# Design review: a nanobody against a Methanolobus nuclease-domain protein

The target is the Phage-Barnase-EndoU-ColicinE5/D-RelE like nuclease 3 domain-containing protein from Methanolobus.

Target sequence: MKDMDIYTFGKILSEIKIDDIEESDHFIDRDRVRLRMGIENLYVFINRNTPVAILKQSTGKFKVMYEYSKEYDLSIVFSVKQRNPLKLILVTCFKEYSKERIR

Starting nanobody, numbered sequentially along its chain: QVQLVESGGGLVQPRGSLRLSCAASGFTSSIRFISWYRQAPGKEREMVSTISSSGTYTNYSDSVKGRFTISRDNAKNTVYLHMNSLKPEDTAVYYCNAFYRYGNPWGQGTQVTVSS

In silico complex, binder last:
Amino acid sequence: MKDMDIYTFGKILSEIKIDDIEESDHFIDRDRVRLRMGIENLYVFINRNTPVAILKQSTGKFKVMYEYSKEYDLSIVFSVKQRNPLKLILVTCFKEYSKERIR
Amino acid sequence: QVQLVESGGGLVQPRGSLRLSCAASGFTSSIRFISWYRQAPGKEREMVSTISSSGTYTNYSDSVKGRFTISRDNAKNTVYLHMNSLKPEDTAVYYCNAFYRYGNPWGQGTQVTVSS
């Protein structure tokens, strides 16, 4: 698989459809319950917010960070399963402090 | 703008069936998904089922899995909730909700009452 950069991933994400996203077992078993947020809630969030950062964690794996509150970011990790047709795996989702962006 | 109108509610016996309809109008091609929610007296509104605009993604709450089926007829811009094996705890006002880029409108609701 060719190495995808963060700008290409960002464009893909801005056009994402709910049908393009699959939940991982980790997300289903842990994050969905802990956060009380399923794929529909996250999809709505993604559609209504612009990422404050996109970080490439490895080939085809991206951490996307959104401002959730003044103190916390919502971080969503995606893995690109395939491009045609597009499939992203929702690997994990969590809140973390946004210390670098506190004003 | 997207407008939604629910219909098909009524009084039904336990273990009976009903089909709810959610008719969409306006900028319907922009709709990303439609969901059914319900709200019983004194309770918070809860998700029941969701269907994507293509129909390939569907989801159900645990309380209705195996009993309710969501479907759509794109020619009519209508989403259906076919409810089977109804129980008294299914009694609620049922609302449809659309998600699209510019809004998240609700319908006005249709009452479903399950009693013996």
């Amino acid at each position: 698989m060719k190495d995808m950069d963060i700008y290409t991933f960002g464009k893909i994400l801005s056009e994402i459809k709910i049908d393009d996203i699959e939940e991982s077992d980790h997300f289903i078993d842990r994050d969905r319950v802990r956060l009380r947020m399923g794929i529909e809630n996250l999809y709505v969030f993604i559609n209504r917010n612009t990422p404050v950062a996109i970080l490439k964690q490895s080939t085809g794996k991206f951490k996307v960070m959104y401002e959730y509150s003044k103190e916390y970011d919502l971080s969503i990790v995606f893995s690109v399963k395939q491009r045609n047709p597009l499939k992203l795996i929702l690997v994990t989702c969590f809140k973390e402090y946004s210390k670098e962006r506190i004003r | 703008q997207v407008q939604l109108v629910e219909s098909g509610g009524g009084l039904v016996q336990p273990r009976g069936s009903l089909r709810l309809s959610c008719a969409a109008s306006g900028f319907t091609s922009s709709i990303r998904f439609i969901s059914w929610y319900r709200q019983a007296p004194g309770k918070e509104r809860e998700m029941v089922s969701t269907i994507s605009s293509s129909g390939t993604y569907t989801n159900y709450s645990d309380s209705v899995k195996g009993r309710f089926t969501i479907s759509r007829d794109n020619a009519k811009n209508t989403v259906y909730l076919h409810m089977n094996s109804l129980k008294p705890e299914d009694t609620a006002v049922y609302y449809c909700n659309a998600f699209y880029r510019y809004g998240n409108p609700w319908g006005q609701g249709t009452q479903v009452t399950v009693s013996s």

Every structure and binding outcome here comes from computation rather than experimental measurement.

## CDR3 and target R48

Once Y100T/N104D is introduced into the starting design, the predicted interaction strengthens. Binder N104 only grazes target R48, whereas D104 forms a salt bridge with it. T100 keeps the backbone hydrogen bond that Y100 makes to R48, while binder G103 loses its own. The new charge pair is a plausible source of the gain, though neither substitution is tested alone. Both carry forward, making this variant the parent sequence.

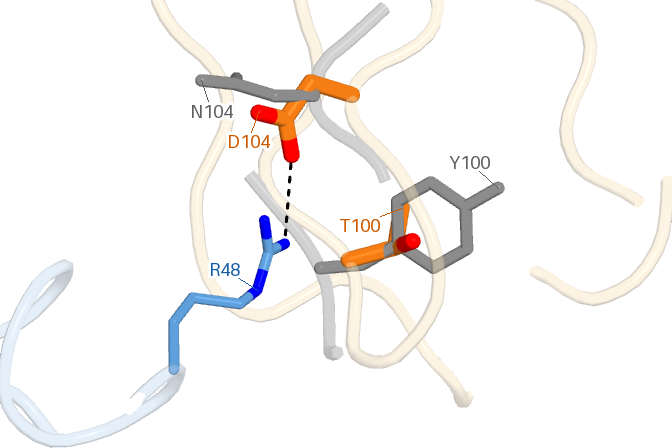
Y100T/N104D beside target R48, with old side chains in gray, new ones in orange and target residues in blue. Each close-up shows one of several predicted models, with close polar atoms joined by dashes; a bond that most other predictions lack is treated as absent in the text.

## The target's helical surface and the edge around D19

With S52R/F99P, predicted binding weakens sharply. In the parent sequence, S52 in CDR2 hydrogen-bonds to target D19, and F99 in CDR3 rests against target Y43, V44, N47 and R48. The variant cannot be placed reliably on the target. Arginine may crowd the D19 edge, or proline may remove useful packing and distort CDR3. Neither is kept.

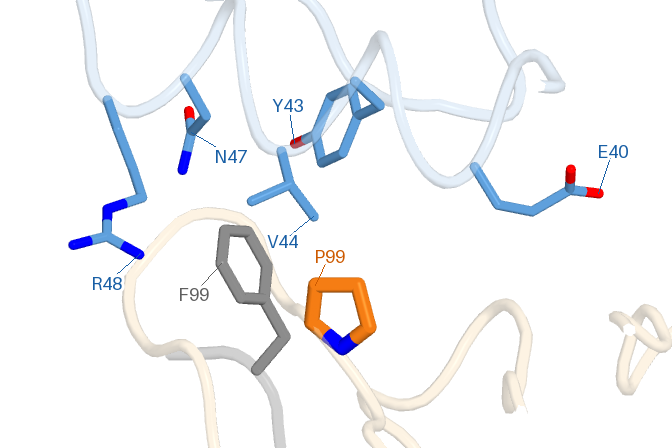
F99P with target E40, Y43, V44, N47 and R48.

Y57N is predicted to bind far more loosely than the parent sequence. Binder Y57, in CDR2, lies against target I18, I39 and E40, hydrogen-bonds to E40 and makes a backbone hydrogen bond to D19. With asparagine there, no dependable complex emerges. This single substitution suggests that the ring's reach and packing surface matter, and that a short polar group cannot replace them. Y57 stays.

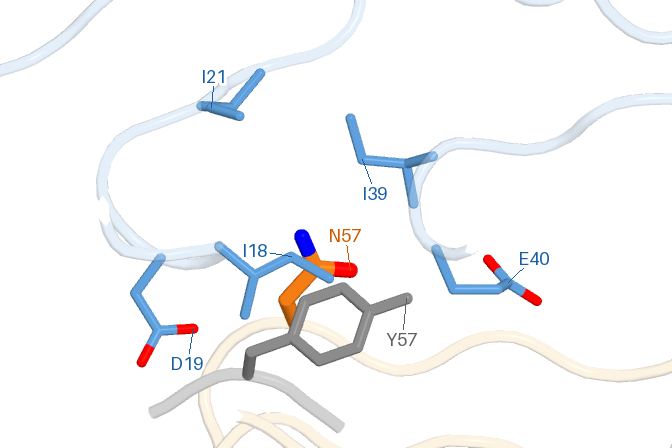
Y57N with target I18, D19, I21, I39 and E40.

The F33L/S54E form of the binder is expected to grip the target more tightly. In CDR1, F33 touches target I18, Y43 and V44, while the smaller L33 touches only Y43. In CDR2, E54 trades serine's hydrogen bond to target D19 for packing against K17 and D19 and a salt bridge to K17. That bridge may outweigh the nearby like charges of target D19 and D20, or leucine may fit more comfortably. Both substitutions join the parent sequence.

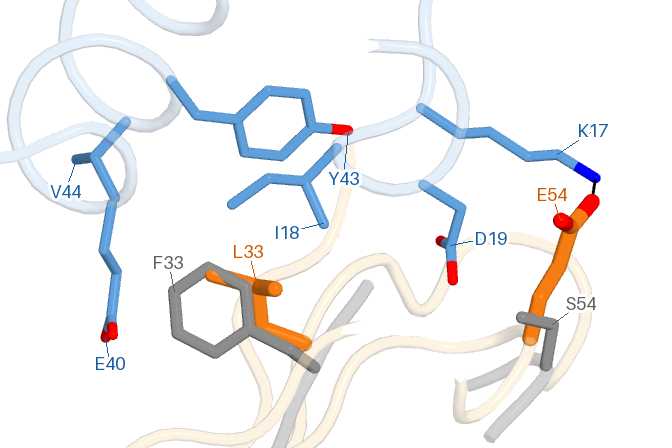
F33L/S54E with target K17, I18, D19, E40, Y43 and V44.

## CDR1 and the loops facing D19 and R48

Variant I34T behaves in the model much like the parent sequence. Neither isoleucine nor threonine at this CDR1 position makes a lasting contact with the target, which may be why the added polarity matters little. I34 is retained.

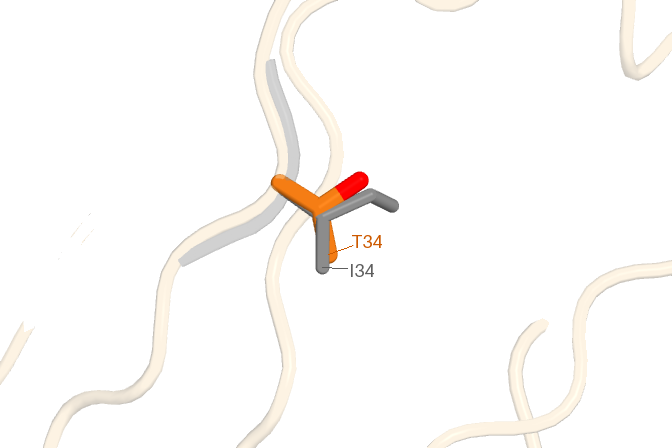
I34T, with no target residue near enough to be drawn.

For T100D/G103S, the prediction is looser binding than the parent sequence. D100 preserves the backbone hydrogen bond to target R48, and S103 makes another where glycine has only fleeting contact. Binder Y57 also gains a backbone hydrogen bond to target D19. These contacts do not explain the decline, and the pair is dropped.

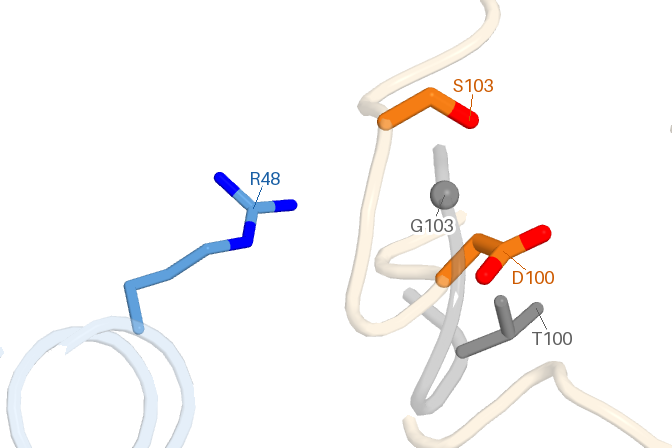
T100D/G103S beside target R48.

Once L33P/S52D is introduced, the computed interaction weakens greatly. The parent sequence sets L33 against target Y43 and bonds S52 to target D19, but the variant has no trustworthy bound arrangement. Proline could disturb the CDR1 backbone, and aspartate could be repelled by D19. The two effects cannot be separated, and the parent sequence stands.

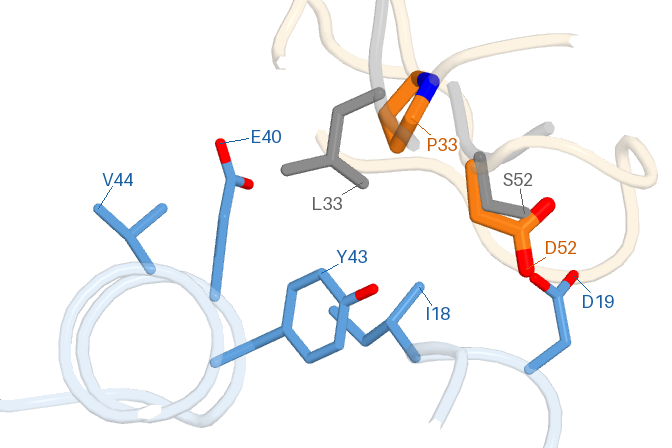
L33P/S52D laid onto the parent's pose, with target I18, D19, E40, Y43 and V44.

With G103S alone, predicted binding holds about steady. Serine, like glycine, only brushes target R48 here, and it is not adopted. Its neutrality points to T100D, alone or in combination with it, as the liability in T100D/G103S. Adding an acid near R48 is apparently not helpful at every position.

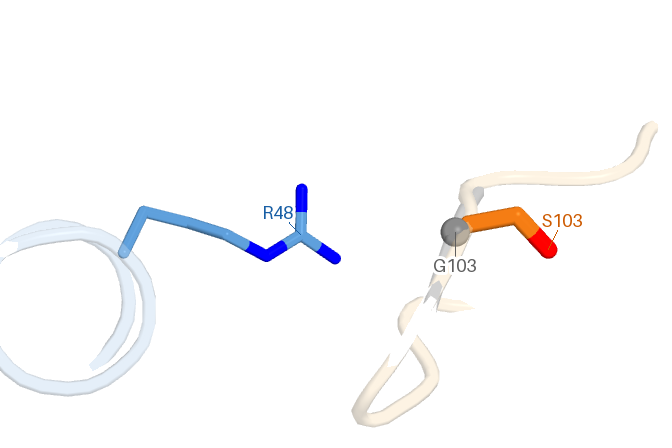
G103S beside target R48.

F99D/G103Q comes out far looser than the parent sequence in the prediction. It replaces the binder ring lying across target Y43, V44, N47 and R48 with a short acid, and enlarges a glycine that scarcely meets R48. The new contacts cannot be assigned with confidence. As with F99P, lost hydrophobic packing is a reasonable suspect, although each comes with a second substitution. The pair is discarded.

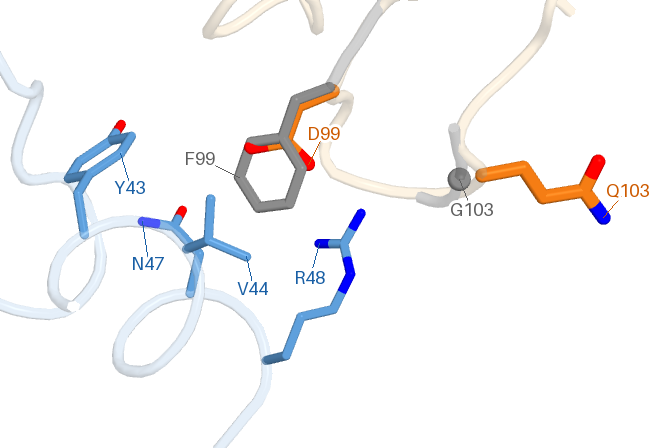
F99D/G103Q laid onto the parent's pose, with target Y43, V44, N47 and R48.

The R32W/S52Y form is predicted to hold the target much less tightly. In the parent sequence, R32 in CDR1 leans on target Y43 and S52 bonds to target D19. With large aromatic side chains at both positions, the model finds no convincing placement. Crowding at either site could be responsible, and neither substitution carries forward.

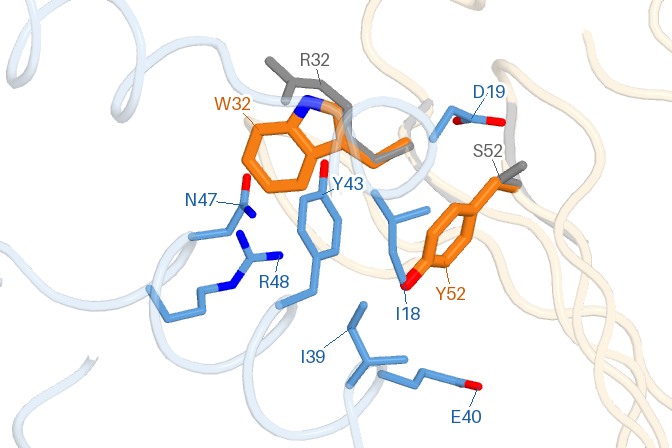
R32W/S52Y laid onto the parent's pose, with target residues including D19, E40, Y43 and N47.

Variant S52P/T56L is modelled as a severely compromised binder. Both original CDR2 residues hydrogen-bond to target D19, with T56 adding a backbone hydrogen bond. Proline and leucine offer no hydroxyl to that carboxylate, so the variant may leave it poorly partnered, though there is no reliable complex to inspect. The parent sequence is unchanged.

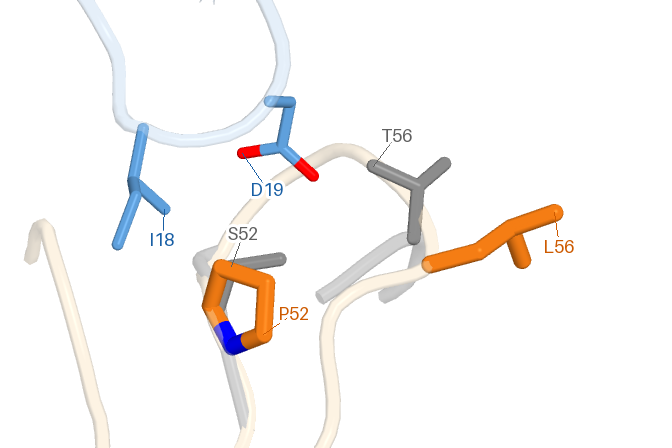
S52P/T56L laid onto the parent's pose, with target I18 and D19.

For S52K/D104E, binding is expected to be far looser than for the parent sequence. The substitutions alter the binder's hydrogen-bond partner for target D19 and its salt-bridge partner for target R48. Both new charges look complementary, yet no well-defined complex results. Lysine may be too large for position 52, or glutamate's extra length may misplace its charge. Neither is retained.

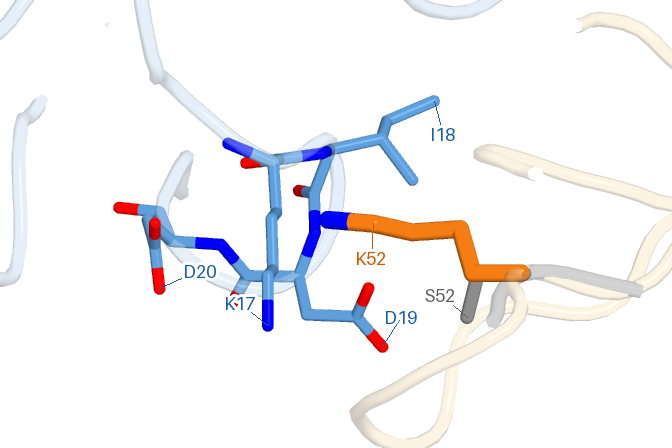
S52K laid onto the parent's pose, with target K17, I18, D19 and D20.

## Around target V44, N47 and R48

Once R32L is introduced, the modelled interaction strengthens. Where binder R32 rests on target Y43, L32 settles against V44 and N47. Binder L33 gains packing against target E40 and V44, and binder R101 gains a hydrogen bond to the N47 backbone. Binder E54 is no longer close to the like charge of target D19, while the hydrogen bonds from binder T50 to E40 and from S52 to D19 disappear. A compact hydrophobic side chain seems to let the interface reseat in a way that repays those losses. R32L enters the parent sequence.

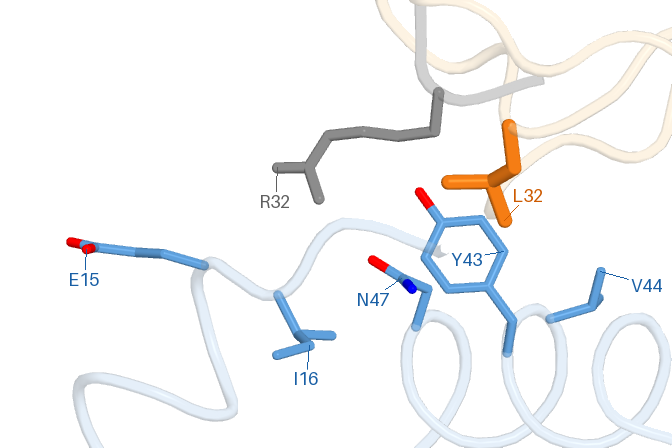
R32L with target E15, I16, Y43, V44 and N47.

With G103K/D104F, predicted binding falls steeply. F104 lies against target V44 and R48 but cannot make aspartate's salt bridge. K103 hardly reaches R48, to which G103 makes a backbone hydrogen bond in the current parent sequence. Binder R101 and Y102 gain backbone hydrogen bonds to R48, apparently without making up the difference. Removing an acid and adding a base near this arginine is plausibly costly, and the pair is set aside.

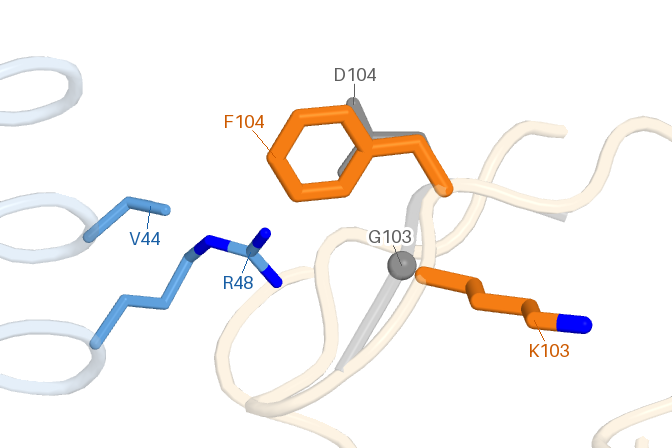
G103K/D104F with target V44 and R48.

L32K/T56K is computed to bind more loosely than the parent sequence. K32 touches and hydrogen-bonds to target N47 but gives up leucine's contact with V44, while K56 merely rests against target D19 where threonine hydrogen-bonds. Binder L33 shifts from target E40 and V44 to I18, R101 loses its bond to the N47 backbone, and binder T50 and S52 regain their hydrogen bonds. Much of the R32L rearrangement is thus reversed, which suggests that a long cation suits position 32 less well, although T56K may contribute. Neither lysine is kept.

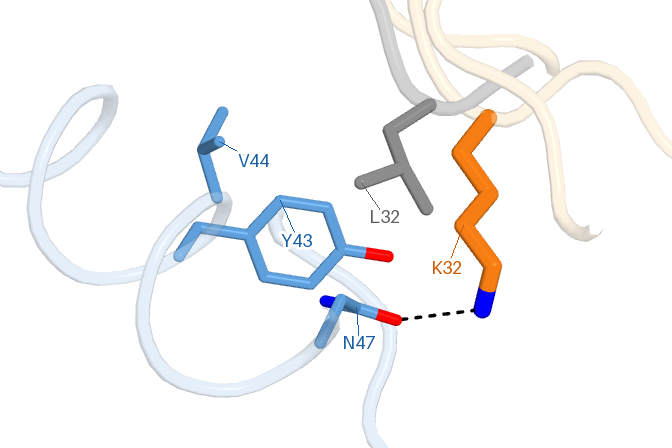
L32K with target Y43, V44 and N47.

The T56R/R101Y form is expected to grip the target far less tightly. In the parent sequence, T56 bonds to target D19, and R101 in CDR3 lies along target N47, hydrogen-bonding to its side chain and backbone. The variant yields no credible placement. Tyrosine may be unable to reproduce arginine's bonding, or arginine may be too bulky at position 56. The parent sequence remains.

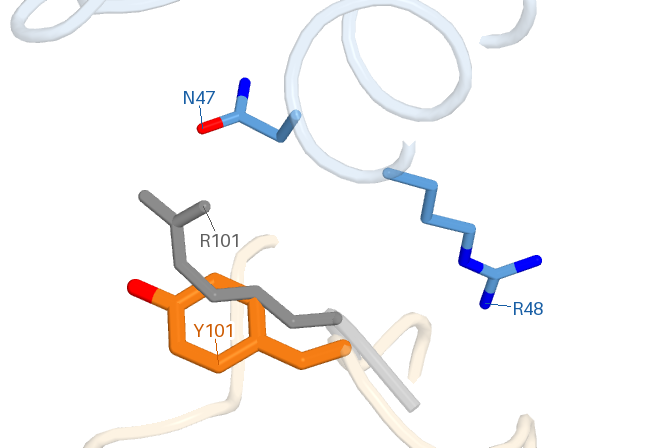
R101Y laid onto the parent's pose, with target N47 and R48.

## The whole interface

The best design overall is R32L/F33L/S54E/Y100T/N104D. Its predicted binding is far better than that of the starting nanobody, with moderate confidence in the modelled interface.

Final sequence: QVQLVESGGGLVQPRGSLRLSCAASGFTSSILLISWYRQAPGKEREMVSTISSEGTYTNYSDSVKGRFTISRDNAKNTVYLHMNSLKPEDTAVYYCNAFTRYGDPWGQGTQVTVSS

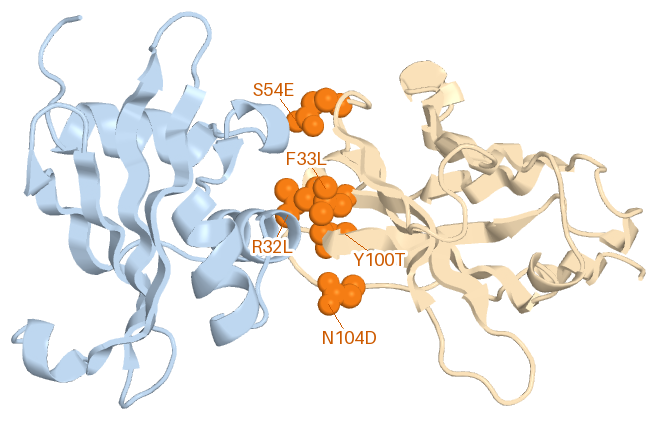
The whole final complex, with the target in pale blue, the binder in pale orange and side chains that differ from the start as orange spheres.

Over the target's helical surface, the predictions favor compact hydrophobic residues in CDR1, with aromatic rings from the other loops. Binder L32 covers target V44 and N47, L33 meets E40, Y43 and V44, and F99 also contacts V44. Binder Y57 lies against target I18 and E40, and joins N59 in hydrogen-bonding to E40, with T50 packed alongside. L32 and Y57 have the clearest support, since single substitutions test them.

At target N47 and R48, the predictions favor a hydrogen-bonding arginine at binder position 101 and a short acid at 104, supported by backbone hydrogen bonds from T100 and G103. At target D19, they favor small hydroxyl side chains at binder positions 52 and 56. Every variant replacing S52 fares much worse, but always with a second substitution, and R32L improves the design while losing the S52 hydrogen bond, so fit may matter more there than the bond itself. E54 is retained, although its salt bridge to target K17 is not among the final model's contacts.

The predictions favor keeping the rings at binder positions 57 and 99 and the acid at 104, and avoiding an acid at 100, long cations at 32, bulky or charged residues at 52 and 56, and proline at 33, 52 or 99. Most of these cautions rest on paired substitutions and are correspondingly tentative.